Researcher: The target is a BspA family leucine-rich repeat surface protein from Spiroplasma, possibly a single domain of it, and the binder is a nanobody.

Target sequence: MPKTIKEVPDKLPSEITSLNFMFLGASQFNQDLSTWDVSRVEDMVGTFANTLAFNQDISKWDSSKVVDMGYMFYKASLFNKDLSKWNVNEVLWHGWFAKNSEFENDPNKWPKFKN

Starting nanobody: QVQLVESGGGLVQAGGSLRLSCAASGFISISANLYWYRQAPGKEREWVAAIIPILDVIEYADSVKGRFTISRDNAKNTVYLQMNSLKPEDTAVYYCYVSSYNSYWGQGTQVTVSA

Co-folded model of the target and the binder:
Amino acid sequence: MPKTIKEVPDKLPSEITSLNFMFLGASQFNQDLSTWDVSRVEDMVGTFANTLAFNQDISKWDSSKVVDMGYMFYKASLFNKDLSKWNVNEVLWHGWFAKNSEFENDPNKWPKFKN
Amino acid sequence: QVQLVESGGGLVQAGGSLRLSCAASGFISISANLYWYRQAPGKEREWVAAIIPILDVIEYADSVKGRFTISRDNAKNTVYLQMNSLKPEDTAVYYCYVSSYNSYWGQGTQVTVSA
């Protein structure tokens, strides 16, 4: 995705099983993604890394098949929504999940990772 | 569809070395994330190492840092794990995992380190 992206389709195509780096470095993106069906997604590595404006509520995403959330909010400037109810039972790696981000300051809002 | 086949496991004395290979049967993007995981008997699968090309990083679990090296050979479509200074606690089934638009697990190779 280009760093200047401002909007995406309302639906995530059903064949997509990875959101790795989808919004990496997006400076203006802040569209509501709550209508995206992520129930088939297996990877969310760096999805919102280095985002500057994104702060939409994605707490209702079905994360139950996600294996990897490494770097997901790495250096994310604004994101700080409550993700503590996400199902992260299948997540095996979440290294640097919110390192150097606003979200790093609120670990009680993080998914409840098993490890 | 990509199939991953690990090889190079076996029995080794503590202090020894092994090199694991993970051969892919199909196209793997140069930007794909490449991982090794392991699962010891009676324990949950745990992350060992990652190559994250888009971020230009290579990361290791603290327990293996300095002893293990993950690498890739794009021409051979293969991911490697060089394991040096092996310890009995490194005994596990080792799995490679590749993530891009889709994700793929290998079948695993057994590594046994005797005292």
């Amino acid at each position: 995705m280009p760093k200047t992206i401002k909007e995406v389709p309302d639906k995530l195509p059903s064949e997509i099983t990875s959101l790795n780096f989808m919004f990496l470095g997006a400076s203006q993106f802040n569209q509501d993604l709550s209508t995206w069906d992520v129930s088939r997604v297996e990877d969310m590595v760096g999805t919102f890394a280095n985002t500057l404006a994104f702060n939409q509520d994605i707490s209702k995403w079905d994360s139950s098949k996600v294996v990897d959330m490494g770097y997901m909010f790495y250096k994310a400037s604004l994101f700080n929504k409550d993700l503590s109810k996400w199902n992260v039972n299948e997540v095996l790696w979440h290294g640097w999940f919110a390192k150097n981000s606003e979200f790093e300051n609120d670990p009680n809002k993080w998914p409840k990772f098993k490890n | 569809q990509v199939q991953l086949v690990e090889s190079g496991g076996g029995l080794v004395q503590a202090g020894g070395s092994l090199r694991l290979s993970c051969a892919a049967s199909g196209f793997i993007s140069i930007s794909a994330n490449l991982y090794w995981y392991r699962q010891a008997p009676g324990k949950e699968r745990e992350w060992v190492a990652a190559i994250i090309p888009i971020l230009d990083v290579i990361e290791y679990a603290d327990s293996v840092k300095g002893r293990f090296t993950i690498s890739r050979d794009n021409a051979k479509n293969t991911v490697y794990l060089q394991m040096n200074s092996l310890k009995p606690e490194d005994t596990a089934v080792y799995y490679c995992y590749v993530s891009s638009y889709n994700s793929y697990w290998g079948q695993g190779t057994q590594v046994t380190v005797s005292a």

How does the starting design sit?

Modeller: All the structures and binding outcomes here are computational estimates, and none has been measured. Numbering runs sequentially along each chain, without an antibody scheme.

The nanobody lies across target loops. Its CDR2 covers the target's aromatic Phe21, Tyr71 and Trp93, while CDR3 hydrogen-bonds to a polar stretch comprising Thr17, Ser18, Asn20, Glu42 and Asp43. In CDR1, Tyr35 bonds to target Asp68. The framework rests against target Leu92 and Trp93, and its Glu44 forms a salt bridge with target Lys114. This design is the initial reference, and mutations always refer to the nanobody.

Researcher: In CDR2, Ile52 lies against target Phe21 and Trp93. What does p.Ile52Phe do?

Modeller: Computed binding goes down, so the reference stays. The ring reaches target Val45 and Tyr71 and keeps Trp93, but leaves Phe21. Nanobody Tyr97 also loses its bond to target Asp43, although Tyr35 gains one. The larger side chain may unsettle its neighbours in this background.

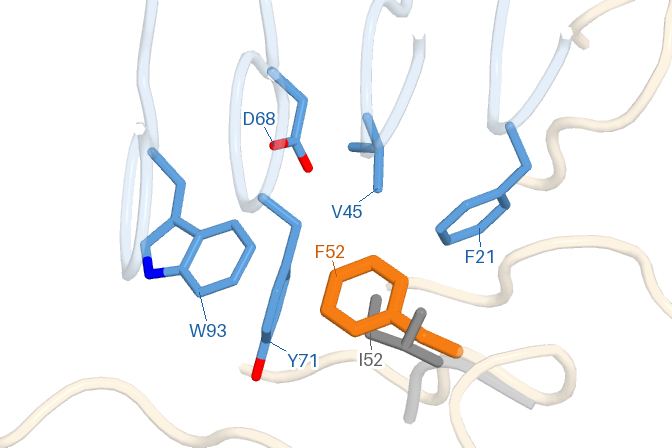
The p.Ile52Phe site with target Phe21, Val45, Tyr71 and Trp93, showing the old side chain in gray, the new one in orange and target residues in blue. Only one of the repeated predictions is pictured each time, with dashes for its possible hydrogen bonds; the text follows the consensus of the predictions, so the two can differ.

Researcher: And p.Ile52Ala, shortening that same side chain?

Modeller: That is predicted to be strongly deleterious, and no reliable bound arrangement emerges. Alanine probably leaves too little hydrophobic bulk to fill the space between the target's rings.

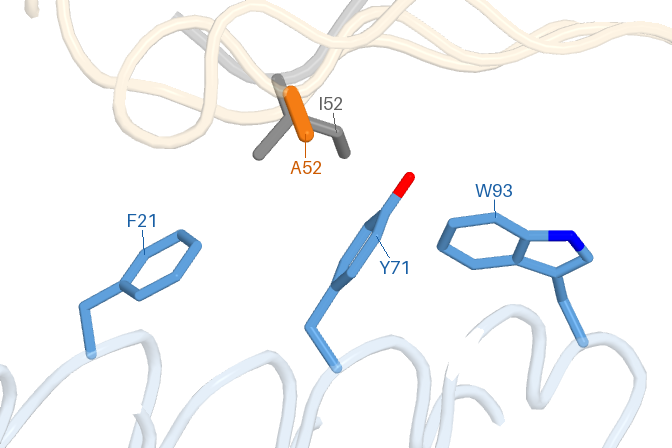
The p.Ile52Ala site with target Phe21, Tyr71 and Trp93.

Researcher: What about p.Ile52Phe + p.Ile54Glu + p.Ser103Thr? Besides the Ile52 contacts, CDR2's Ile54 touches target Phe21, and CDR3's Ser103 hydrogen-bonds to target Glu42.

Modeller: The combination is predicted to be beneficial and becomes the reference. Phe52 now contacts target Phe21, Val45, Tyr71 and Trp93, and Glu54 stays against Phe21. Thr103 both packs against and bonds to target Thr17 and Glu42, plausibly because threonine adds a methyl group while keeping the hydroxyl. Since Phe52 alone was unfavorable, its partners seem to matter, but their contributions cannot be separated.

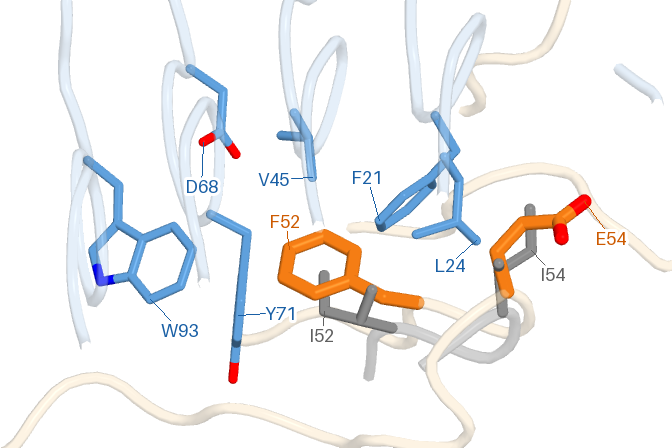
The p.Ile52Phe and p.Ile54Glu sites with target Phe21, Leu24, Val45, Tyr71 and Trp93.

Researcher: In this reference, CDR1's Asn33 sits against target Asn20 and bonds to Asp43. How does p.Asn33Arg fare?

Modeller: It is a far poorer predicted binder, with no dependable pose. A positive charge near an aspartate looks attractive, but arginine may simply be too long for this space.

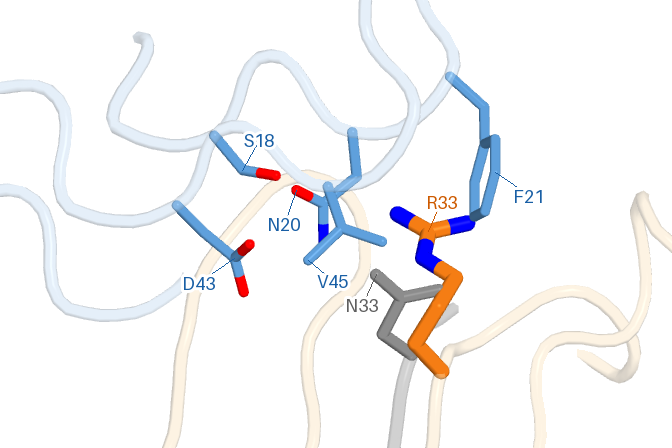
The p.Asn33Arg site with target Asn20, Phe21 and Asp43.

Researcher: Consider p.Leu55Phe + p.Val57Leu + p.Asn102Thr. In CDR2, Leu55 touches target Phe21 and Tyr71, and Val57 touches Tyr71. In CDR3, Asn102 bonds to the backbone of target Glu15.

Modeller: Computed binding falls sharply. Phe55 extends to target Leu24, Ala49 and Tyr74, and Leu57 remains on Tyr71, but Thr102 loses the bond and only grazes the target. Crowding in CDR2 or the loosened CDR3 could be responsible; this variant cannot say which.

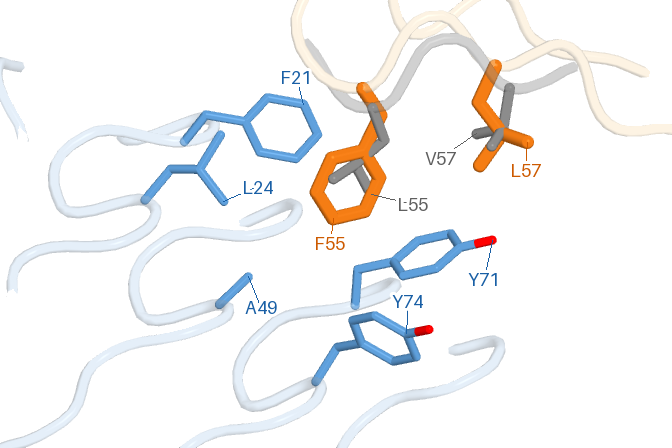
The p.Leu55Phe and p.Val57Leu sites with target Phe21, Leu24, Ala49, Tyr71 and Tyr74.

Researcher: What if only Val57, on target Tyr71, changes, with p.Val57Gln?

Modeller: That is expected to be a much weaker binder. Glutamine makes little contact with Tyr71, and nearby nanobody Glu59 loses a bond to target Trp96. A compact nonpolar side chain probably suits the ring better than a flexible amide.

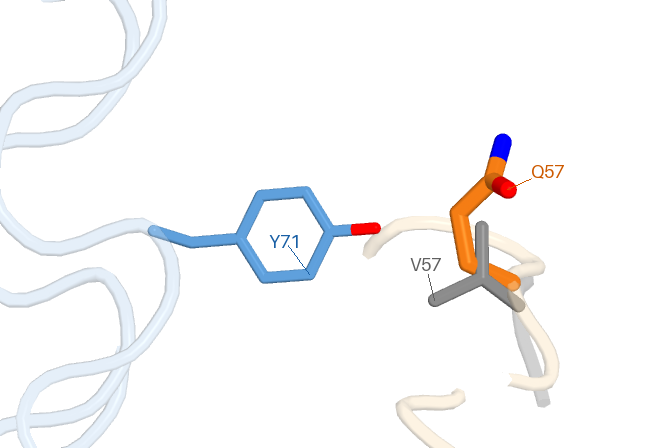
The p.Val57Gln site with target Tyr71.

Researcher: Phe52 sits among target Phe21, Val45, Tyr71 and Trp93. What happens with p.Phe52Leu?

Modeller: It is predicted to be neutral, and Phe52 is retained. Leucine reaches the same residues, which suggests that in this background the site needs hydrophobic filling without requiring a ring.

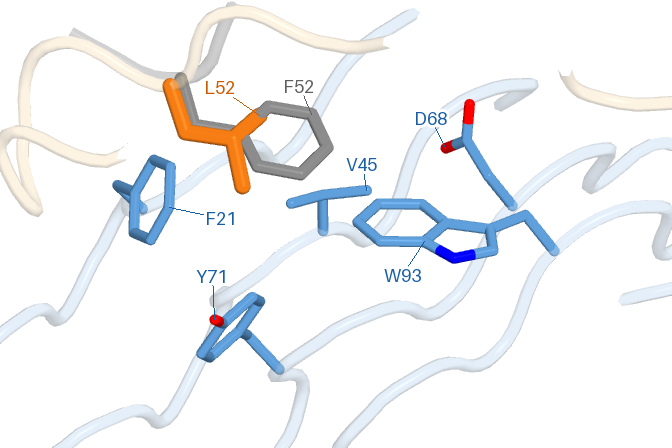
The p.Phe52Leu site with target Phe21, Val45, Tyr71 and Trp93.

Researcher: And p.Asn102Phe, replacing the residue that bonds to the target's Glu15 backbone?

Modeller: Computed binding goes up, making this the new reference. Phe102 trades the bond for packing against target Glu15 and Ile16. Elsewhere, framework Trp47 and Trp105 gain bonds to target Asp68 and Glu42, respectively. Covering nonpolar surface may be worth more here than a hydrogen bond that water can replace.

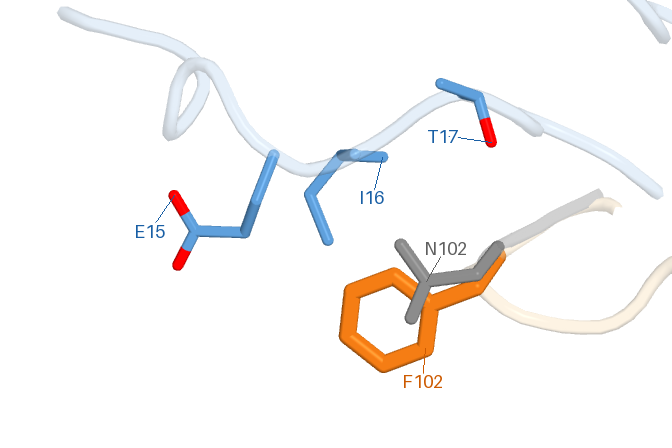
The p.Asn102Phe site with target Glu15, Ile16 and Thr17.

Researcher: Leu55 still rests on target Phe21 and Tyr71. How does p.Leu55Tyr compare?

Modeller: It is predicted to be strongly deleterious. Tyrosine keeps those contacts, adds target Leu24 and Tyr74, and bonds to Asn50, so its own contacts don't explain the result. Nanobody Glu59 does come off target Trp93, as it did in the Phe55 variant. A ring here may shift the surrounding interface unfavorably.

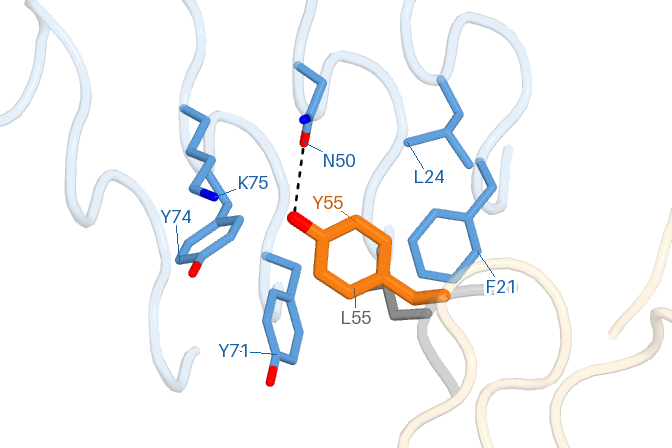
The p.Leu55Tyr site with target Phe21, Leu24, Asn50, Tyr71 and Tyr74.

Researcher: Its neighbour Glu54 lies against target Phe21. What does p.Glu54Leu give?

Modeller: Computed binding is essentially unchanged, so Glu54 stays. Leucine also touches Phe21, suggesting that the negative charge is not needed for this contact.

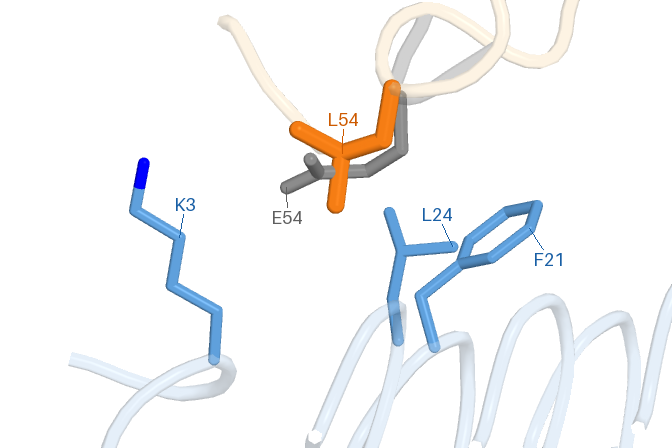
The p.Glu54Leu site with target Lys3, Phe21 and Leu24.

Researcher: And a ring beside target Phe21, with p.Glu54Tyr?

Modeller: That too is predicted to be neutral and is not carried forward. Tyrosine adds contact with target Leu24 to no evident benefit. With charged, aliphatic and aromatic residues faring alike, position 54 probably sits at a forgiving edge of the interface.

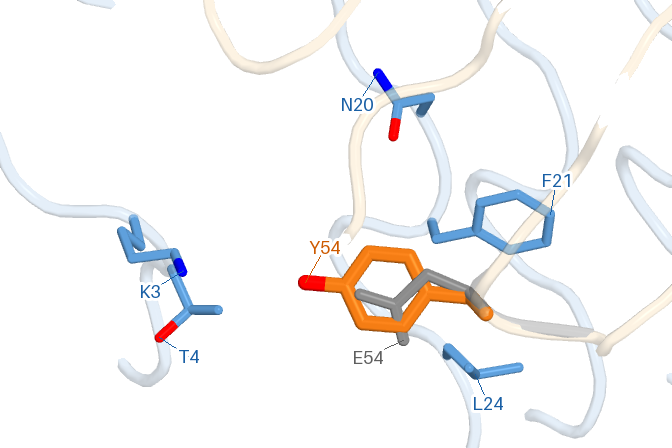
The p.Glu54Tyr site with target Asn20, Phe21 and Leu24.

Researcher: In CDR3, Tyr101 contacts target Ile16, and its backbone pairs with those of Thr17 and Ser18. What about p.Tyr101Pro?

Modeller: It makes a poorer predicted binder. Proline preserves those contacts, but nanobody Tyr97, Ser99 and Ser100 lose bonds to target Glu42, Asn20 and Ser18, respectively. Its constrained backbone may pull the rest of the loop out of position.

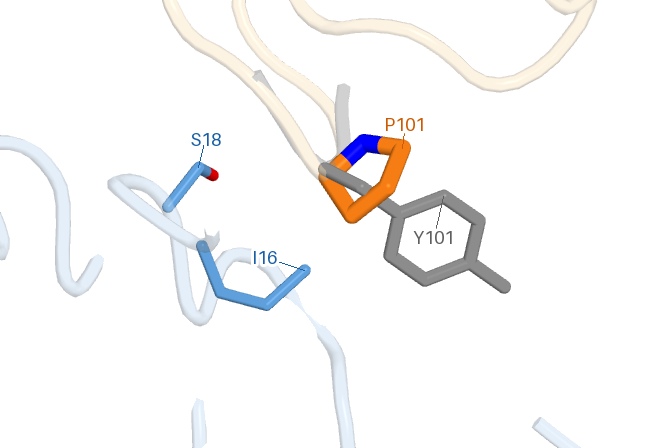
The p.Tyr101Pro site with target Ile16 and Ser18.

Researcher: Take p.Leu55Gly + p.Tyr97Phe + p.Thr103Asn. Leu55 covers target Phe21 and Tyr71, CDR3's Tyr97 bonds to target Glu42, and Thr103 engages Thr17 and Glu42.

Modeller: Computed binding drops steeply, and the complex cannot be placed with confidence. The variant removes a hydrophobic side chain and the hydroxyl groups facing Glu42. Any of these losses could matter, and none is isolated.

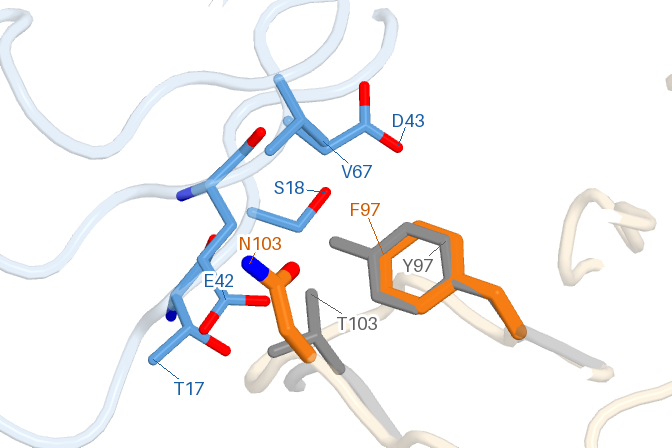
The p.Thr103Asn and p.Tyr97Phe sites, laid onto the earlier design's pose, with target Thr17, Glu42, Asp43 and Val67.

Researcher: Asn33 now just rests against target Asn20. What does p.Asn33Ser do?

Modeller: This is expected to be a stronger binder, and it takes over as the reference. Ser33 hydrogen-bonds to target Asn20, as does nanobody Tyr35, while framework Tyr37 bonds to target Asp68 in place of Trp47. Some CDR3 bonds are lost. A small polar residue seems to fit this space better, consistent with the arginine result.

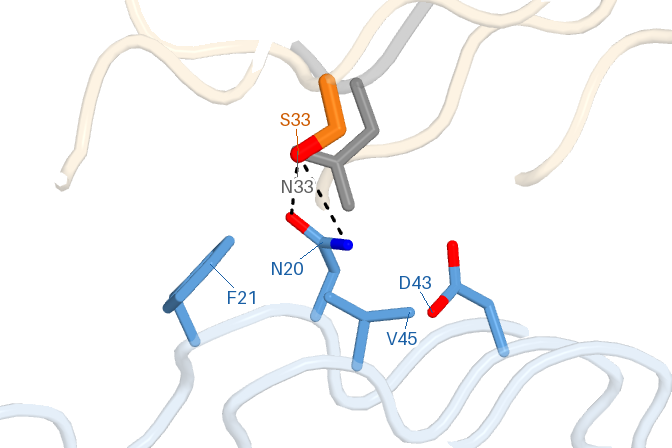
The p.Asn33Ser site with target Asn20, Phe21 and Asp43.

Researcher: What of p.Tyr35Val + p.Leu55Glu + p.Tyr97Ala? Tyr35 bonds to target Asn20 and Asp43, Leu55 contacts Phe21, Leu24 and Tyr71, and Tyr97 lies on Val67.

Modeller: Together they are predicted to be severely deleterious, leaving no trustworthy pose. Stripping out the tyrosines probably opens gaps and breaks hydrogen bonds, while glutamate brings charge to a nonpolar patch. The blame cannot be assigned to any one mutation.

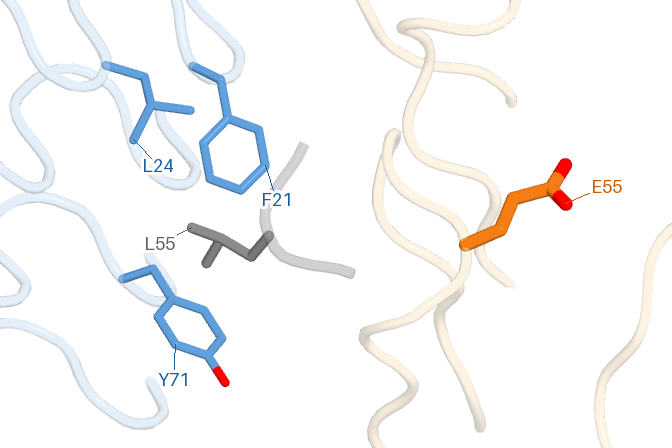
The p.Leu55Glu site, laid onto the earlier design's pose, with target Phe21, Leu24 and Tyr71.

Researcher: Thr103 both packs against and bonds to target Thr17 and Glu42. How about p.Thr103Ile?

Modeller: Computed binding goes down, so Thr103 stays. Isoleucine keeps the packing and the backbone bond to Thr17, but cannot make the side-chain hydrogen bonds. The hydroxyl therefore appears useful between these polar target residues.

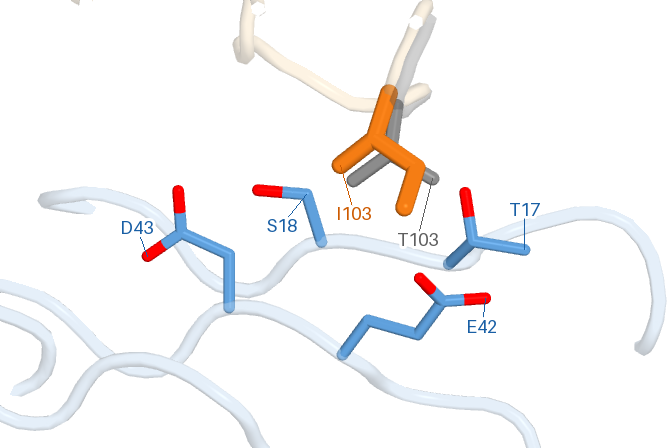
The p.Thr103Ile site with target Thr17, Ser18, Glu42 and Asp43.

Researcher: Which design is best overall?

Modeller: The one carrying p.Asn33Ser + p.Ile52Phe + p.Ile54Glu + p.Asn102Phe + p.Ser103Thr. It is a far better predicted binder than the start, and its interface is modelled with confidence.

Final nanobody: QVQLVESGGGLVQAGGSLRLSCAASGFISISASLYWYRQAPGKEREWVAAIFPELDVIEYADSVKGRFTISRDNAKNTVYLQMNSLKPEDTAVYYCYVSSYFTYWGQGTQVTVSA

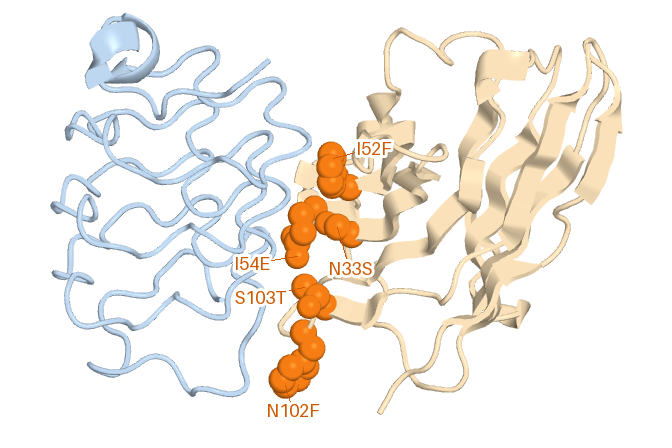
The whole final complex, with the target in pale blue, the nanobody in pale orange and side chains that differ from the start as orange spheres.

Researcher: So what does this target want from a binder?

Modeller: The predictions favor well-fitted hydrophobic side chains over the target's Phe21, Tyr71 and Trp93: phenylalanine or leucine at nanobody position 52 in the improved background, leucine at 55 and valine at 57. Position 54 is tolerant.

Along the target's polar stretch, they favor a small serine at 33 facing Asn20, threonine at 103 between Thr17 and Glu42, and phenylalanine at 102 against Glu15 and Ile16. The nanobody's Tyr35, Tyr97 and framework contacts with target Leu92 and Trp93 persist in the best design, though their individual worth is untested.

They argue against arginine at 33, alanine at 52, tyrosine at 55, glutamine at 57, proline at 101 and losing the hydroxyl at 103. Extra contacts alone do not ensure better predicted binding, so a side chain should also leave its neighbours well seated.